Designing a minibinder against CLAVATA3 INSENSITIVE RECEPTOR KINASE 4

The target is CLAVATA3 INSENSITIVE RECEPTOR KINASE 4, from rosids.

Target sequence: MASTGLLGMLSPSIGNLSHLRTMLLQNNQLSGPIPDEIGKLSELQTLDLSGNQFVGAIPSSLGSLTHLSYMRLNKNNLSEHIPRDVANLTDFSFLDLSFNNLSGPTPKILANGYSITGNNFLCTSSPSQKL

Starting minibinder: PPDEELTFRIDDNGNLVLYARMFLDPDDEPEDDEEFKKEFKDLLEFLREILEANGFSEKVIDRFEKEFKKEFKKNGKRFFKFKEEFKN

Co-folded model of the target and the binder:
Amino acid sequence: MASTGLLGMLSPSIGNLSHLRTMLLQNNQLSGPIPDEIGKLSELQTLDLSGNQFVGAIPSSLGSLTHLSYMRLNKNNLSEHIPRDVANLTDFSFLDLSFNNLSGPTPKILANGYSITGNNFLCTSSPSQKL
Amino acid sequence: PPDEELTFRIDDNGNLVLYARMFLDPDDEPEDDEEFKKEFKDLLEFLREILEANGFSEKVIDRFEKEFKKEFKKNGKRFFKFKEEFKN
Repeated sequence: MASTGLLGMLSPSIGNLSHLRTMLLQNNQLSGPIPDEIGKLSELQTLDLSGNQFVGAIPSSLGSLTHLSYMRLNKNNLSEHIPRDVANLTDFSFLDLSFNNLSGPTPKILANGYSITGNNFLCTSSPSQKL
Repeated sequence: PPDEELTFRIDDNGNLVLYARMFLDPDDEPEDDEEFKKEFKDLLEFLREILEANGFSEKVIDRFEKEFKKEFKKNGKRFFKFKEEFKN
């Protein structure tokens, strides 16, 4: 009988923790969507939701978190496209989106280090223009 | 710099461990006591929701809230650190 970790869904009320700078919830059994309200955590610097059972899209509201420098969402069941607003954040030291069900074109990711491996439906590139 | 932190993990014995840390910036004005109280209330409400989702009974959750508030009063306004282990 192995420990299975924290169950249930991440409540939208998480967005009320407006001064939170570090959220480490990795390796649980959290399910359901990552709530859009996570984008209210304007002081957030470190986010680790890796190794859960999150589904649905990566919230584009994460693109509002201009202080976010470390984000791991790997090893979940996240789907849809990688949001351009997230890819455009420039302060990432590390961004890990690997081992999900992400799909569609891969945007240019401005992070200093990142991983998108293990997303079988991502396109390696789709040039928006040919020169 | 001081950080606010929220961590949920499973310990080596299989117990759910909730760790929460709140810190009031030492440069804050007196209105920050109300901000700190609001943050405490919001964190407590969030933790209650998590405990409900994990099948803890209302009585266990009420005891948790009582202990959580007790720890808040013990540590004062500037720093709050709470760790609680739940056997499920």

Every structure and outcome here is a computed prediction, with no experimental confirmation.

1. The first mutant is P2K/L6M/E35D/N54V. In the starting binder, Pro2 and Leu6 make backbone hydrogen bonds, the former to target Arg21 and the latter to target Thr22 and Leu24. Binder Glu35 grazes target His19, while Asn54 rests against target Leu6 and Leu7. Incorporating these edits is predicted to reduce affinity, so the starting design remains the running best. The mutant has no reliable modelled placement on the target, and no single edit can be blamed.

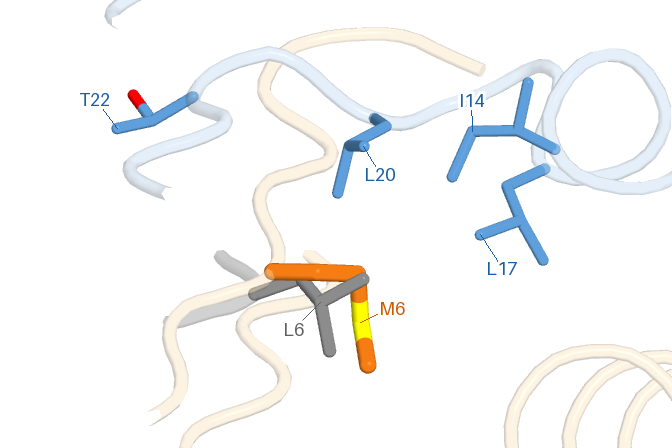
L6M overlaid near target Ile14, Leu17, Leu20 and Thr22, with the old side chain gray, the new one orange and target residues blue. The close-ups each come from a single predicted structure, whose polar contacts are dashed; a bond that most other predictions lack is treated as absent in the text.

2. Next is P2M/L16F. Binder Pro2 offers only its backbone bond to target Arg21, and Leu16, on the binder's second strand, touches target Leu6. When introduced into this binder, the pair greatly improves predicted binding, and it becomes the running best. Met2 now lies against target His19, while Phe16 keeps the contact with target Leu6. Binder Glu39 trades a hydrogen bond to target His19 for one to the Ser18 backbone and contact with Leu17. The larger side chains may bury more surface, though their contributions cannot be separated.

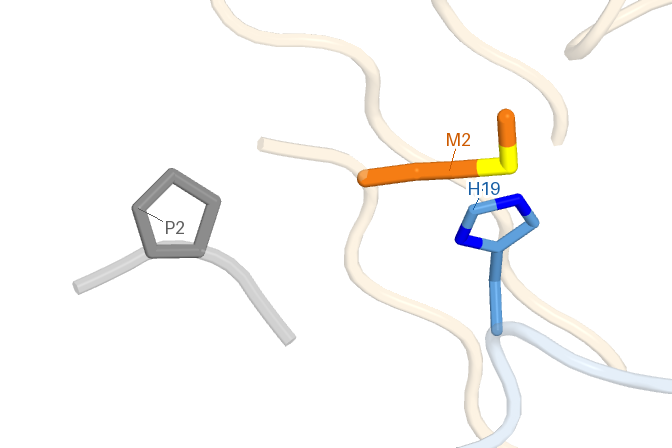
P2M overlaid beside target His19.

3. E4Q alters a first-strand residue that touches target Leu20 and pairs its backbone with Arg21 and Thr22. The variant's modelled binding is weaker than that of the running best, so Glu4 stays. Gln4 makes the same contacts, which leaves the loss without a local explanation. The cause may be indirect: binder Glu39 gains a hydrogen bond to target Ser18 but lets go of Leu17 and the His19 backbone.

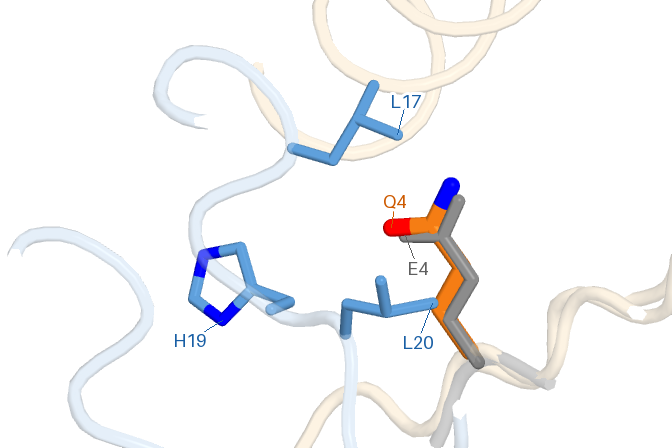
E4Q with target Leu17, His19 and Leu20.

4. E5P/F8W edits the same strand, where Glu5 touches target Thr22, and Phe8 sits against target Leu6 and Leu25 with a backbone bond to Asn28. In the presence of these edits, predicted binding appears sharply diminished, and both are dropped. No dependable complex emerges. Proline could distort the strand, and tryptophan may be too bulky for its site.

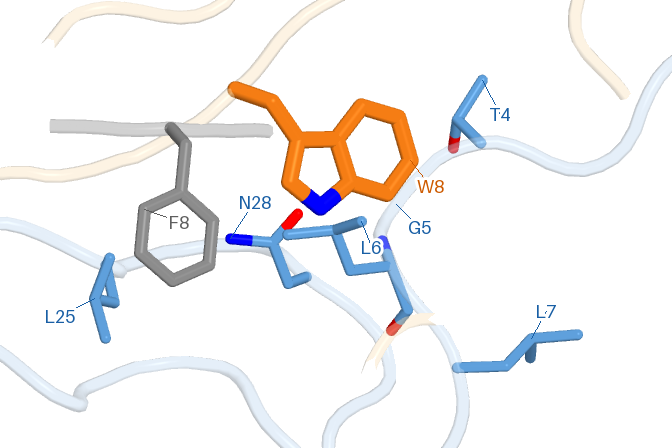
F8W overlaid among target Leu6, Leu7, Leu25 and Asn28.

5. R9M/I10L lies farther along the strand. Binder Arg9 only brushes target Asn28, while Ile10 touches target Gly5 and bonds to Asn28 through its backbone. Swap in this pair and the design ends up a much weaker binder in the prediction, leaving the running best unchanged. The pose is too uncertain to read. Losing a strand-favoring isoleucine could matter, as could losing the charge.

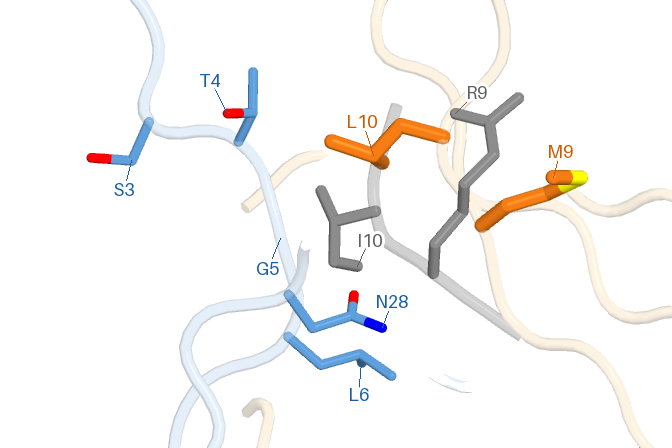
R9M/I10L overlaid near target Thr4, Gly5, Leu6 and Asn28.

6. M2F/E4D/I10P/F46G spans strand and helix. Binder Met2, Glu4 and Ile10 touch target His19, Leu20 and Gly5, respectively, and the helix residue Phe46 covers target Leu10, Ser11, Ile14 and Leu17. Incorporating the set is expected to reduce affinity severely, so none of it is kept. There is no trustworthy pose, but glycine removes a broad hydrophobic contact and proline removes a backbone hydrogen bond donor, both plausible costs.

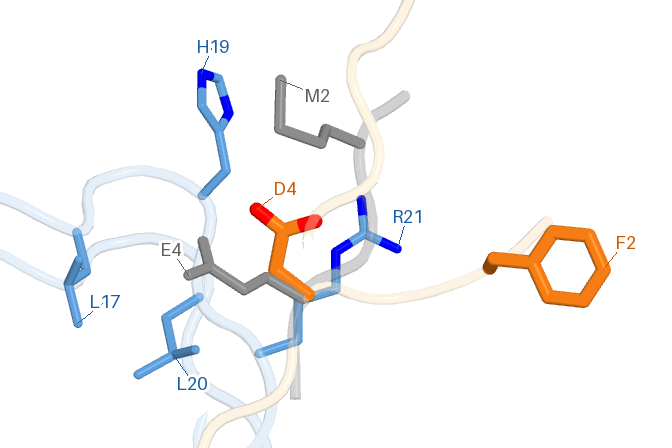
M2F/E4D with target Leu17, His19, Leu20 and Arg21.

7. In D12E/E31F/E39I/N54K, the first two positions start without steady target contacts. Binder Glu39 touches target Leu17 and His19 and bonds to the Ser18 and His19 backbones, while Asn54 meets target Leu6 and bonds to the Leu7 backbone. When introduced together, the edits impair predicted binding and are set aside. Phe31 and Ile39 both touch target His19, binder Glu35 stops packing there, and Lys54 bonds to the backbone of target Asn28. Isoleucine cannot replace the hydrogen bonds of Glu39, which may explain part of the loss.

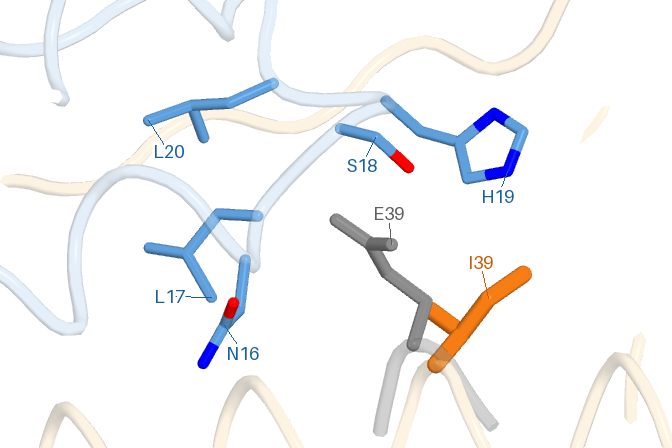
E39I beside target Leu17, Ser18 and His19.

8. E35D/F46M changes two helix residues: Glu35, which now hydrogen bonds to target His19, and Phe46, over the target patch around Ile14. This variant's computed binding is on par with that of the running best, which stays in place. Asp35 has no steady contact, and Met46 keeps target Leu10, Ser11 and Ile14 but misses Leu17. Gains elsewhere, including a salt bridge from binder Asp3 to target Arg21, may offset the losses.

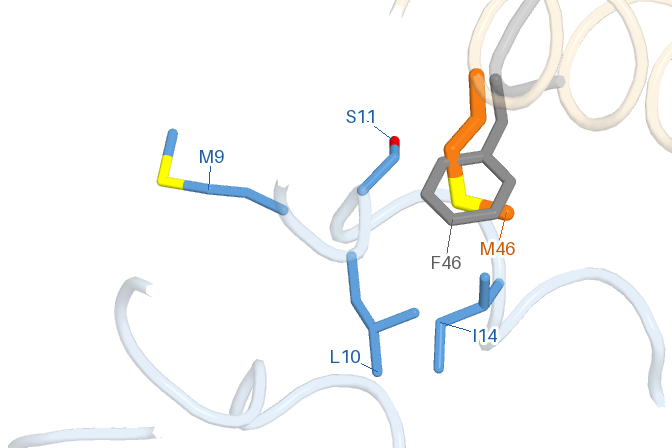
F46M overlaid against target Met9, Leu10, Ser11 and Ile14.

9. L6I changes the binder residue whose backbone pairs with target Thr22 and Leu24. In its presence, modelled binding appears diminished, so leucine stays. Ile6 preserves the pairing and adds contact with target Leu20, so the contacts do not explain the decline. Branching close to the backbone may fit less comfortably here.

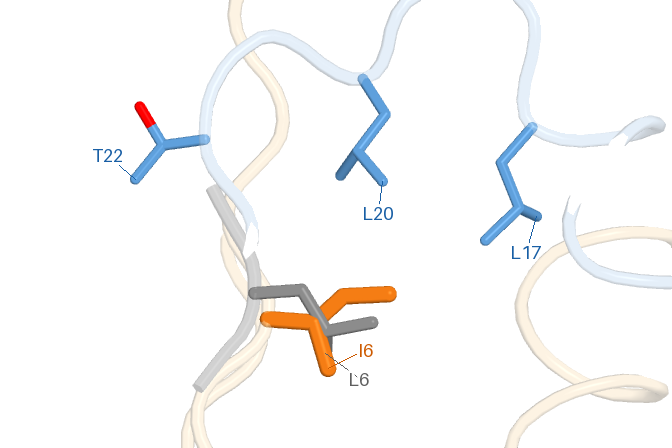
L6I with target Leu17, Leu20 and Thr22.

10. P1I/F46V replaces the binder's terminal Pro1, which hardly reaches target Arg21, and Phe46, which spans target Leu10, Ser11, Ile14 and Leu17. Swap these in and the result is a weaker predicted binder that is not carried forward. Ile1 remains peripheral, while Val46 holds target Ile14 and Leu17, gains Ser13 and loses Leu10 and Ser11. Valine's short reach and poor fit to helices are likely factors, although that edit is not tested alone.

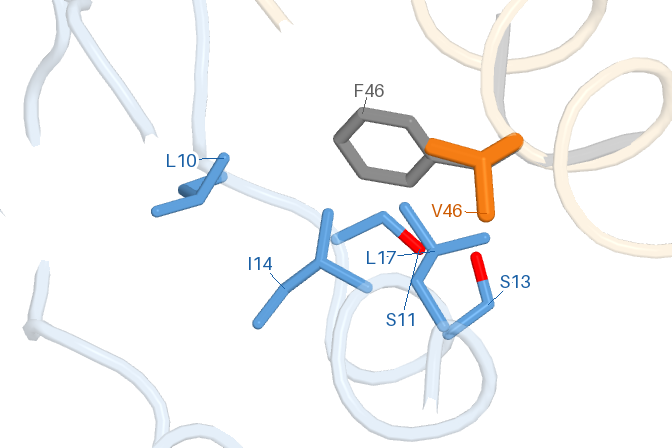
F46V with target Leu10, Ser11, Ser13, Ile14 and Leu17.

11. E39I/N54K repeats part of mutant 7, replacing the side chains that bond to the target backbone at Ser18 and His19 (Glu39) and at Leu7 (Asn54). Incorporating the pair is predicted to reduce affinity greatly, and the running best stands. No convincing pose is found. The milder loss in mutant 7 suggests that D12E/E31F cushions this pair, perhaps through Phe31 touching target His19.

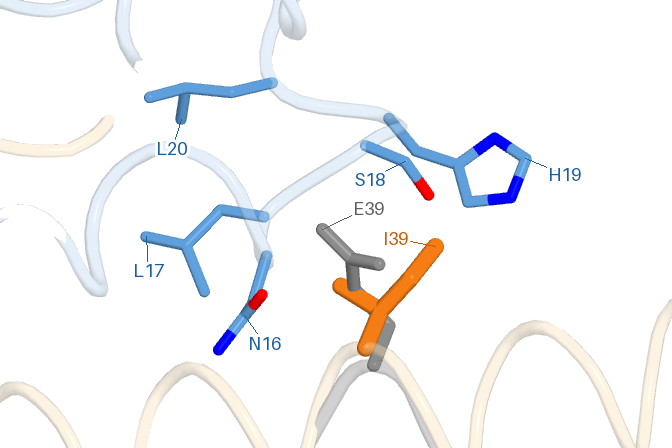
E39I overlaid on the target stretch from Asn16 to Leu20.

12. E39R reverses the charge of the binder residue nestled against target Leu17, Ser18 and His19. When introduced alone, it impairs computed binding, so Glu39 is retained. Arg39 touches only His19 and makes neither backbone bond, and binder Met2 and Glu35 stop packing against that histidine. Glutamate probably suits this loop because it can accept hydrogen bonds from backbone amides, which the side chains of arginine and isoleucine cannot.

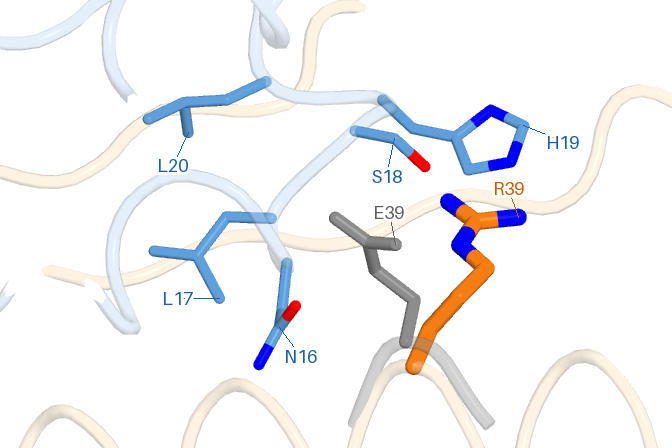
E39R near target Asn16, Leu17, Ser18 and His19.

13. L6I/R9G edits binder Leu6, paired with target Thr22 and Leu24, and Arg9, at the fringe of target Asn28. The variant's predicted binding is weaker than that of the running best, and it is discarded. Ile6 keeps its pairing and touches target Leu20 and Met23, while Gly9 only skims target Leu6 and Asn28. As in mutant 9, extra contact brings no benefit, and L6I could be enough to account for the loss.

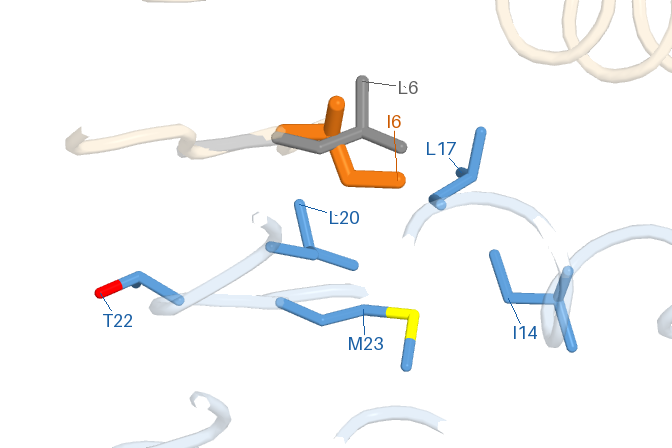
L6I among target Ile14, Leu17, Leu20, Thr22 and Met23.

14. T7I/F8I/I50F/N54K involves both strand and helix. Binder Thr7 touches target Leu24, Phe8 meets target Leu6 and Leu25, Ile50 lightly brushes the target loop around Leu10, and Asn54 holds target Leu6 and Leu7. In the presence of these edits, predicted binding appears enhanced, making this the running best. Ile7 keeps target Leu24, and Ile8 pairs with its backbone, retaining Leu25 but giving up target Leu6. Phe50 reaches target Leu10, Asn28 and Leu30, and Lys54 bonds to the Asn28 backbone. A smaller residue at binder position 8 may complement a larger one at 50. N54K also occurs in two losing mutants, so its own value is unclear.

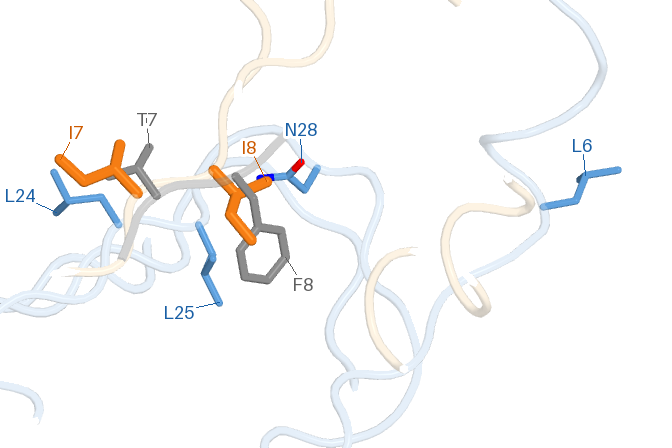
T7I/F8I with target Leu6, Leu24, Leu25 and Asn28.

15. E5T changes the strand residue lying against target Thr22. Swap it in and the design ends up a stronger predicted binder, taking over as the running best. Thr5 touches the same residue, and binder Phe50 loses target Leu10, so the contacts offer no clear reason. Threonine's preference for strands may steady the pairing, which would also fit the poor showing of the mutant with proline here.

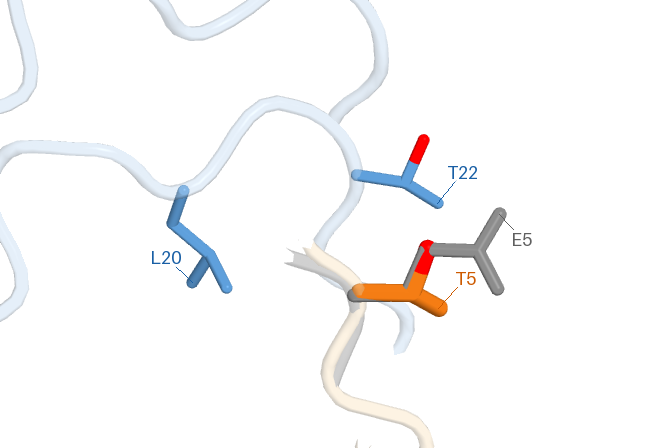
E5T beside target Leu20 and Thr22.

16. L6I/F46M/E49M/F50L combines strand and helix edits. Binder Leu6 now touches target Leu20 alongside its backbone pairing, Phe46 covers the patch around target Ile14, Glu49 hydrogen bonds to target Ser11 and Ser13, and Phe50 meets target Asn28 and Leu30. Incorporating the set is expected to reduce affinity steeply, so it is left behind. The placement is unreliable. Removing both aromatic rings and the serines' polar partner may compound the cost of L6I.

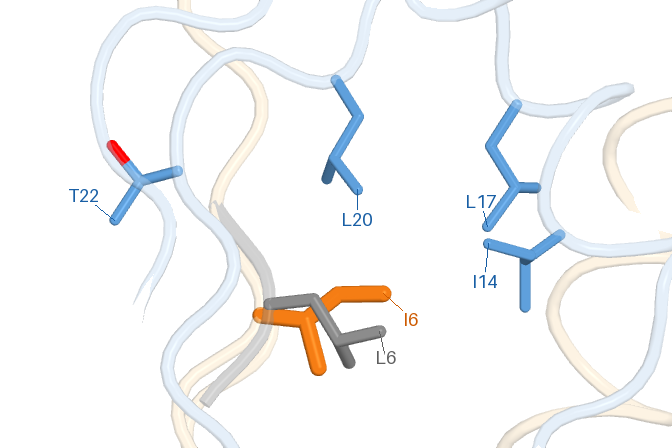
L6I near target Ile14, Leu17, Leu20 and Thr22.

17. P1R/E4F replaces binder Pro1, which has no steady contact, and Glu4, now against target His19 and Leu20. When introduced into this binder, the pair improves modelled binding and is kept. Phe4 preserves those contacts and the backbone pairing while adding target Leu17. Arg1 lies against target Arg21 despite their like charges, and binder Asp3 loses its salt bridge there. Burying the ring among target leucines is a plausible source of the gain, though neither edit is isolated.

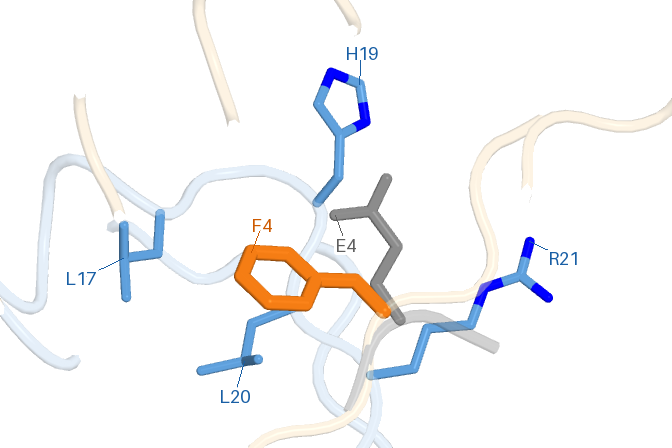
E4F with target Leu17, His19, Leu20 and Arg21.

The overall best is mutant 17, which carries P1R/P2M/E4F/E5T/T7I/F8I/L16F/I50F/N54K. It has a confidently modelled interface and is predicted to bind far better than the start.

Final sequence: RMDFTLIIRIDDNGNFVLYARMFLDPDDEPEDDEEFKKEFKDLLEFLREFLEAKGFSEKVIDRFEKEFKKEFKKNGKRFFKFKEEFKN

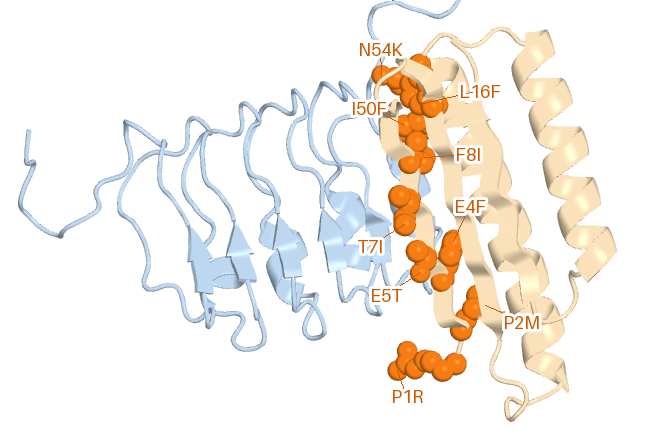
The whole final complex, with the target pale blue, the binder pale orange and side chains that differ from the start as orange spheres.

The predictions favor a binder that grips this target with a strand and a helix. On the strand, positions 4, 6 and 8 pair their backbones with target Arg21, Thr22 and Leu24. The favored side chains are mostly hydrophobic: Met2 against target His19, Phe4 among target Leu17 and Leu20, and Ile7 and Ile8 on target Leu24 and Leu25. Those choices arrive in combinations, whereas threonine over glutamate at 5 and leucine over isoleucine at 6 rest on single edits.

On the helix, the predictions favor Glu39 for the target's Ser18 and His19 backbone, and a large hydrophobic residue at 46, where phenylalanine is retained and methionine seems tolerable in one setting. The best design also places Glu49 by target Ser11 and Ser13, Phe50 on target Leu30 and Lys54 at the target Asn28 backbone. Binder Gln4, Ile6 and Arg39 are each disfavored alone. On the less direct evidence of combined edits, the predictions also argue against proline within the strand, tryptophan at 8, R9M/I10L, isoleucine at 39, and glycine or valine at 46.